# Mutational analysis of a minibinder against a Pedobacter nuclear transport factor 2 family protein

Target sequence: MTPNEQLINKFYTAFAHSDFKTMQESYADDAIFNDPVFGNLNADQVRAMWQMLISRGKDLKIEFGQIEQQDEEKVTAIWKASYLFTATGKKVINNVKSSFEIKEGKITNQTDEFDFKKWAKQAFGFGGWLLGGTRNFKEKVGEQARKNLMGFMKKISQP

Starting binder sequence: MTLEEFKQRIKTFLEANGVDRVDERLNFSEERWQAFFEKMENPSEEEIAELEQALQFFLGIPEEKGSIDAGERFLIEFLRAYIQLQREKLNQ

The predicted pose of the binder on its target:
């Protein structure tokens, strides 16, 4: 493994062991993140997001592999998250492809990709199967996710 | 109930609720209708509740909000018709 591949291996190994602090330390302070649900997050927000998902996740299990350096600064990986979706109690198995930019041993950019319609079907059951392909449903899910993240960040910053 | 009877009852509810161009909007492939009907024919009470929950989440606010596009509005009315049909079955 290259040093950059070793960083990403450490990142997902930490995720699989509920070690959000190691995940948070992997990010540069100016890092940016994007996925289909949370949208664009800055470094503080993505650090908090992983902490929130680990802290509030139910039956969370992480599997990962295919960590591959694509060029001097870019690494890709695939991973699978299995968990109970809190709002509905339904089991979700989400397959994600992640693309990282790494500079000086820190993640500076991360883009996560997954099939939102497949996720929605699992997370919301019958209603997700029917509504998950609509733009408005995706926007509402994202809005709620960001609201949850903001609330979590306020909670952990209070004395 | 047959697939054709199911289609007709959905059409009737949509027209009664003021949806226009129902025939055009319900012009799905036969394979899609078959798959939908098979899944939707006998939902559990839990599945109906899941749909109601997702629909409420989808709307977020009263219907007078004009931000929902025509395709999404049609889907909402379709699902309301479906829920009404299923509620009638449960109250028999």

The target is a nuclear transport factor 2 family protein from Pedobacter. The 92-residue binder sits on a largely helical site, where the target's hydrophobic Phe126, Trp129, Leu130, Leu131, Phe137 and Val141 lie alongside its polar Lys90, Asn136, Lys140 and Gln144.

All structures and binding changes are computational predictions, unconfirmed by measurement. Each mutant is made from and compared with the parent, the best design at that point.

## 1. Phe37Tyr

The Phe37Tyr mutant is predicted to bind far more tightly than the starting design and becomes the parent. Neither side chain, in binder helix 3, makes a stable target contact, but the pose shifts. Binder Met40 leaves target Phe126, Trp129 and Leu130, while binder Ala35 meets that tryptophan and binder Asp69 and Glu72 engage target Lys140. The added hydroxyl presumably acts indirectly, by favoring this placement.

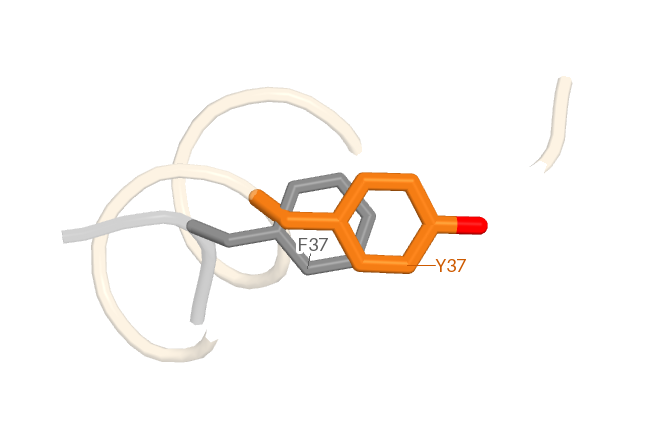
Phe37Tyr, with the old binder laid onto the new pose, the old side chain gray and the new orange; target residues, blue in other close-ups, are too distant to draw. In every panel, a dashed line is a polar contact in that particular model; the text counts only contacts that most of the models share.

## 2. Glu47Arg

The modelled complex with Glu47Arg is tighter, and the mutation is kept. Both side chains rest against target Phe126 from helix 4. Elsewhere, binder Arg25 gains a hydrogen bond to target Asn136, and binder Arg32 gains packing with target Trp129. Arginine's cationic group may suit an aromatic neighbor better than a carboxylate does.

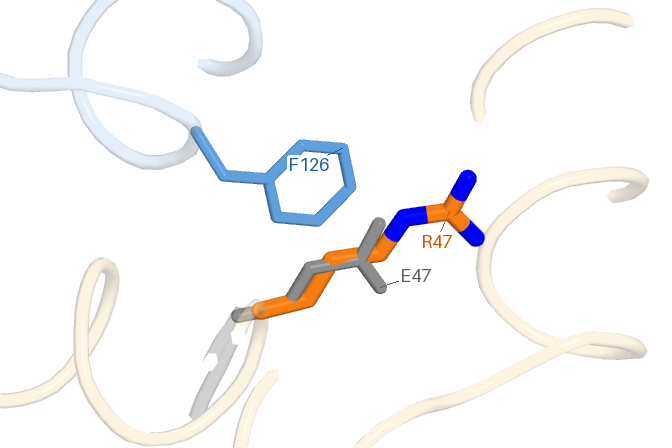
Glu47Arg beside target Phe126.

## 3. Phe57Leu

For Phe57Leu, the prediction is a large loss of affinity, so the parent stands. In helix 4, phenylalanine contacts target Ala87, Phe124 and Gln144. Leucine keeps only the last, turning to target Phe137, Lys140 and Val141, and binder Arg25, Phe28 and Arg32 each lose an interaction. The aromatic ring probably fills this surface in a way the smaller, branched side chain cannot.

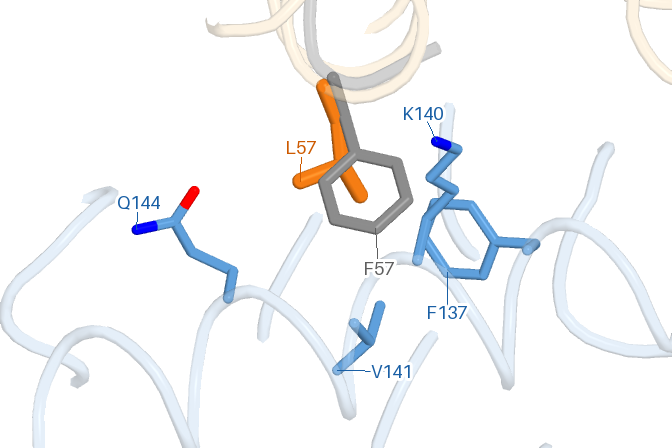
Phe57Leu with target Phe137, Lys140, Val141 and Gln144.

## 4. Glu72Leu + Phe78Ile

Carrying Glu72Leu + Phe78Ile, the binder is expected to attach about as firmly as the parent, which is retained. In helix 5, Leu72 still touches target Lys140 but gives up the salt bridge, while removing a like charge near target Glu143. Binder Ile78 keeps target Leu131 and loses Leu130. These effects may offset one another, or each may be small.

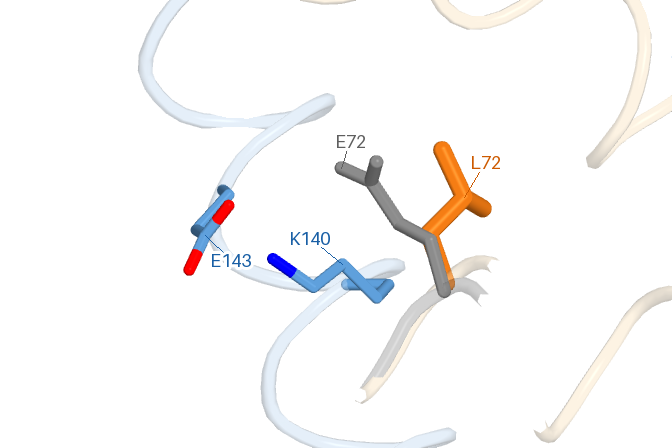
Glu72Leu near target Lys140 and Glu143.

## 5. Lys65Arg

Lys65Arg is predicted to leave binding essentially unchanged and is not adopted. The helix 4 lysine lies near the like charge of target Lys140, whereas arginine has no persistent target contact. Any relief from repulsion appears too small to matter.

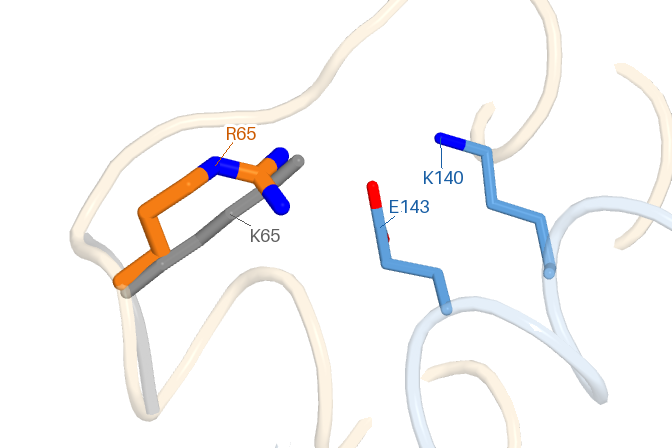
Lys65Arg with target Lys140 and Glu143.

## 6. Phe57Asn + Glu64Lys

The Phe57Asn + Glu64Lys mutant is computed to bind less tightly and is dropped. Neither new helix 4 residue holds a target contact, so the ring's packing with target Ala87, Phe124 and Gln144 disappears, as does the glutamate's salt bridge to target Lys147. Binder Glu50 and Gln53 also lose interactions. Removing the ring is a plausible cause, although the mutations are not separated here.

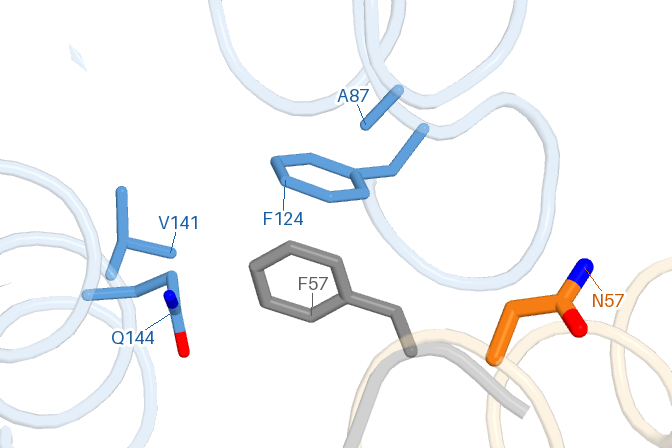
Phe57Asn with target Ala87, Phe124, Val141 and Gln144.

## 7. Arg87Glu

The modelled complex with Arg87Glu is about as tight as before, and the parent stays. This helix 5 position has no lasting target contact with either side chain, which probably explains why it tolerates charge reversal.

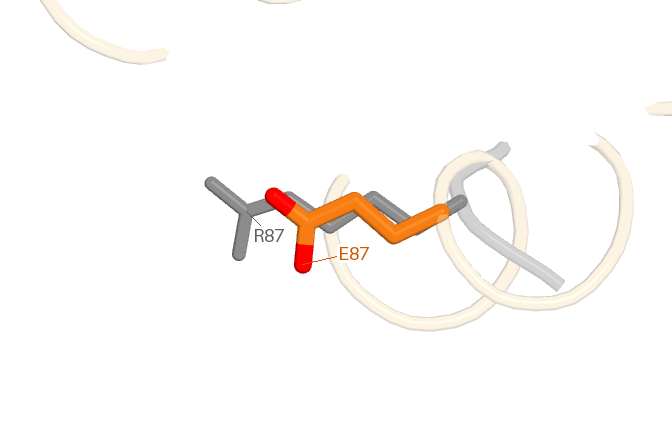
Arg87Glu, with no target residue near enough to draw.

## 8. Glu64Gln

For Glu64Gln, the predicted effect is neutral, and the mutation is not kept. Glutamine replaces the packing and salt bridge at target Lys147 with hydrogen bonds to target Gln144 and Lys147, and binder Ile61 reaches target Lys140. A neutral polar group apparently serves as well as a negative charge here.

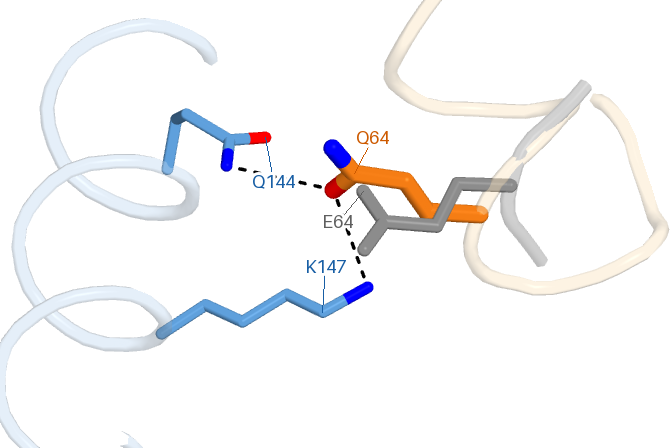
Glu64Gln beside target Gln144 and Lys147.

## 9. Phe57Leu + Leu75Phe

Carrying Phe57Leu + Leu75Phe, the binder is expected to attach far less firmly, and both mutations are discarded. Binder Leu57 again loses target Ala87. In helix 5, Phe75 keeps target Leu131 and Asn136 but exchanges Phe137 and Lys140 for Thr134. Because Phe57Leu alone gives a large predicted loss, the effect of Leu75Phe remains uncertain.

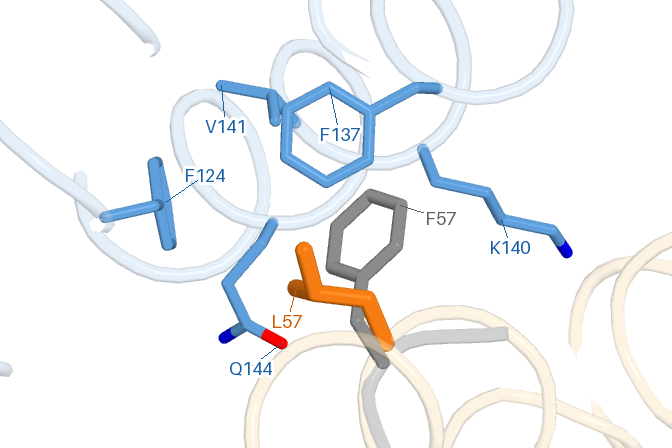
Phe57Leu with target Phe124, Phe137, Lys140, Val141 and Gln144.

## 10. Leu75Arg

Leu75Arg is predicted to make a far poorer binder, so the parent stands. Leucine nestles against target Leu131, Asn136, Phe137 and Lys140. The mutant cannot be placed reliably on the target, leaving its contacts unknown. A positive charge is likely to be costly in this partly hydrophobic patch beside a lysine.

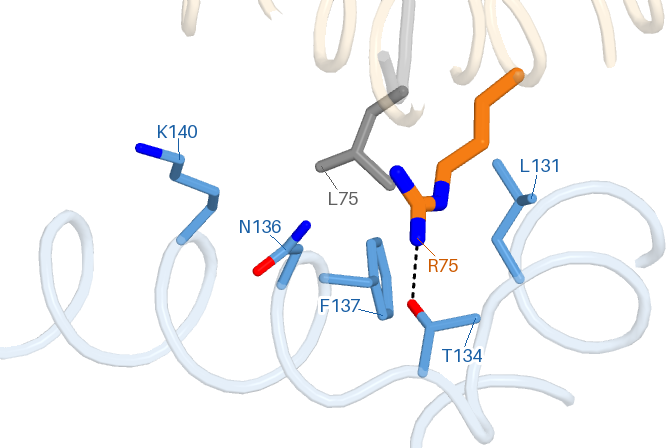
Leu75Arg with target Leu131, Thr134, Asn136, Phe137 and Lys140.

## 11. Lys65Arg + Glu72Asp

The Lys65Arg + Glu72Asp mutant is predicted to bind more tightly and becomes the parent. The binder's shorter Asp72 preserves the packing and salt bridge with target Lys140 while avoiding the like charge of target Glu143. Binder Arg65 now pairs with that glutamate, though it remains near target Lys140. Binder Ile61 gains packing, and binder Glu64 trades its bridge to target Lys147 for a hydrogen bond to target Gln144. Since Lys65Arg alone is neutral, the gain appears to require Glu72Asp, by itself or together with the arginine.

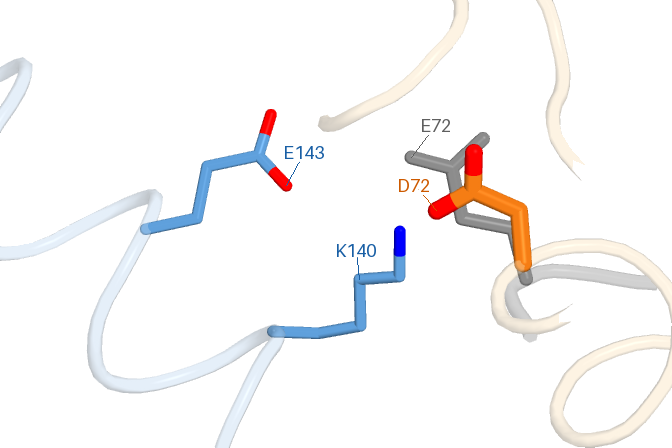
Glu72Asp near target Lys140 and Glu143.

## 12. Glu50Leu + Phe78Leu

The modelled complex with Glu50Leu + Phe78Leu is far weaker, and the pair is rejected. In helix 4, Glu50 forms a salt bridge with target Lys90 and a hydrogen bond to the backbone of target Phe126. Leucine can make neither and retains only packing against that phenylalanine. Binder Leu78 loses target Leu130. Ile78 loses the same contact in a neutral mutant, so Glu50Leu is the likelier cause, though it is not isolated.

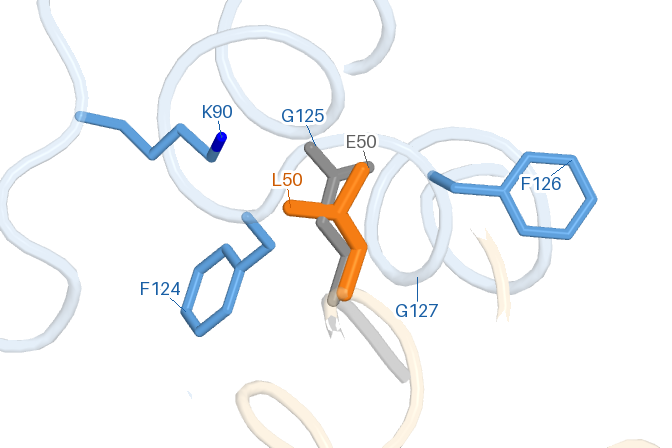
Glu50Leu with target Lys90, Phe124, Gly125, Phe126 and Gly127.

## 13. Lys39Leu + Glu64Arg

For Lys39Leu + Glu64Arg, the prediction is a large loss, and the parent stays. In helix 3, Leu39 preserves the lysine's contacts with target Phe126 and Trp129. Binder Arg64 loses the hydrogen bond to target Gln144, and binder Phe28, Arg32 and Gln53 also lose interactions. A positive charge near target Lys147 may be unfavorable, but either mutation could contribute.

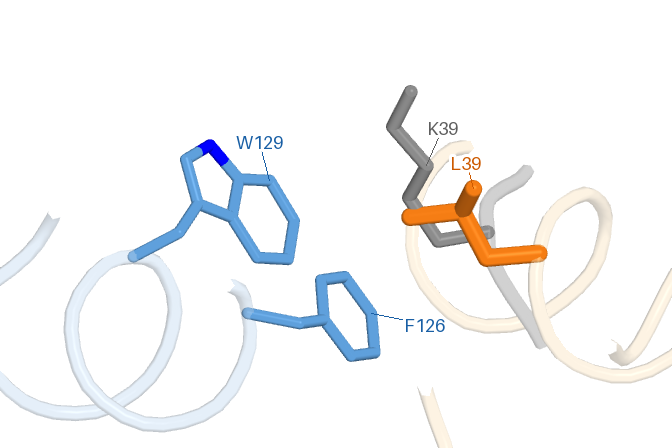
Lys39Leu beside target Phe126 and Trp129.

## 14. Arg47Ala

Carrying Arg47Ala, the binder is expected to attach far less firmly, so arginine is retained. Alanine still touches target Phe126, but packing is lost between binder Phe28 and target Thr134 and between binder Arg32 and target Trp129. Arginine's advantage over both alanine and glutamate suggests that length and positive charge help here.

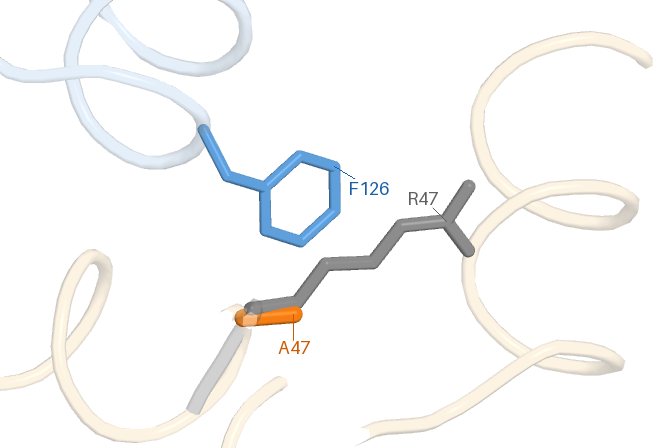
Arg47Ala beside target Phe126.

## 15. Lys39Ser

Lys39Ser is predicted to leave affinity about the same and is not adopted. Like lysine, serine lies against target Phe126 and Trp129, so neither length nor charge seems necessary. This tolerance points toward Glu64Arg as the liability in mutant 13, without clearing Lys39Leu.

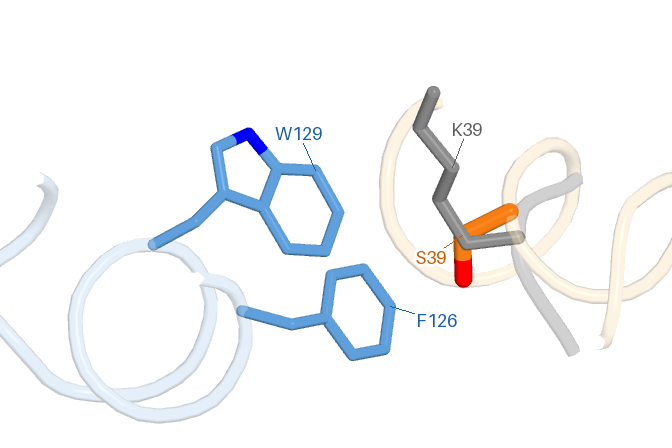
Lys39Ser beside target Phe126 and Trp129.

## The best design and what the target favors

The best design is mutant 11, which carries Phe37Tyr + Glu47Arg + Lys65Arg + Glu72Asp. It is predicted to bind far more tightly than the starting design, with a confidently modelled interface.

Final binder sequence: MTLEEFKQRIKTFLEANGVDRVDERLNFSEERWQAFYEKMENPSEERIAELEQALQFFLGIPEERGSIDAGDRFLIEFLRAYIQLQREKLNQ

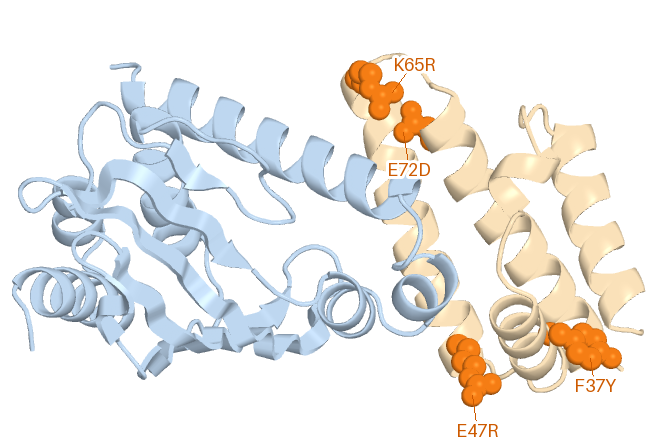
The whole final complex, with the target pale blue, the binder pale orange and the side chains that differ from the start as orange spheres.

The predictions favor a hydrophobic core on binder helices 4 and 5. An aromatic Phe57 meets target Ala87 and Phe124, and a nonpolar Leu75 meets target Leu131 and Phe137, with binder Leu51, Phe58, Phe78, Leu79 and Tyr82 extending the surface. Binder helix 3 covers target Trp129, and its Tyr37 is preferred to phenylalanine despite making no direct contact.

Around this core, the predictions favor a long, cationic Arg47 against target Phe126 and, less certainly, an acidic Glu50 against target Lys90. They also favor the combination of a short, acidic Asp72 at target Lys140 with Arg65 at target Glu143. Binder position 64 accepts glutamate or glutamine, position 39 lysine or serine, and position 87 either charge.

The binder changes most clearly disfavored are leucine at 57, arginine at 75 and alanine at 47. Leucine at 50 and a positive charge at 64 also look best avoided, although that evidence comes only from double mutants.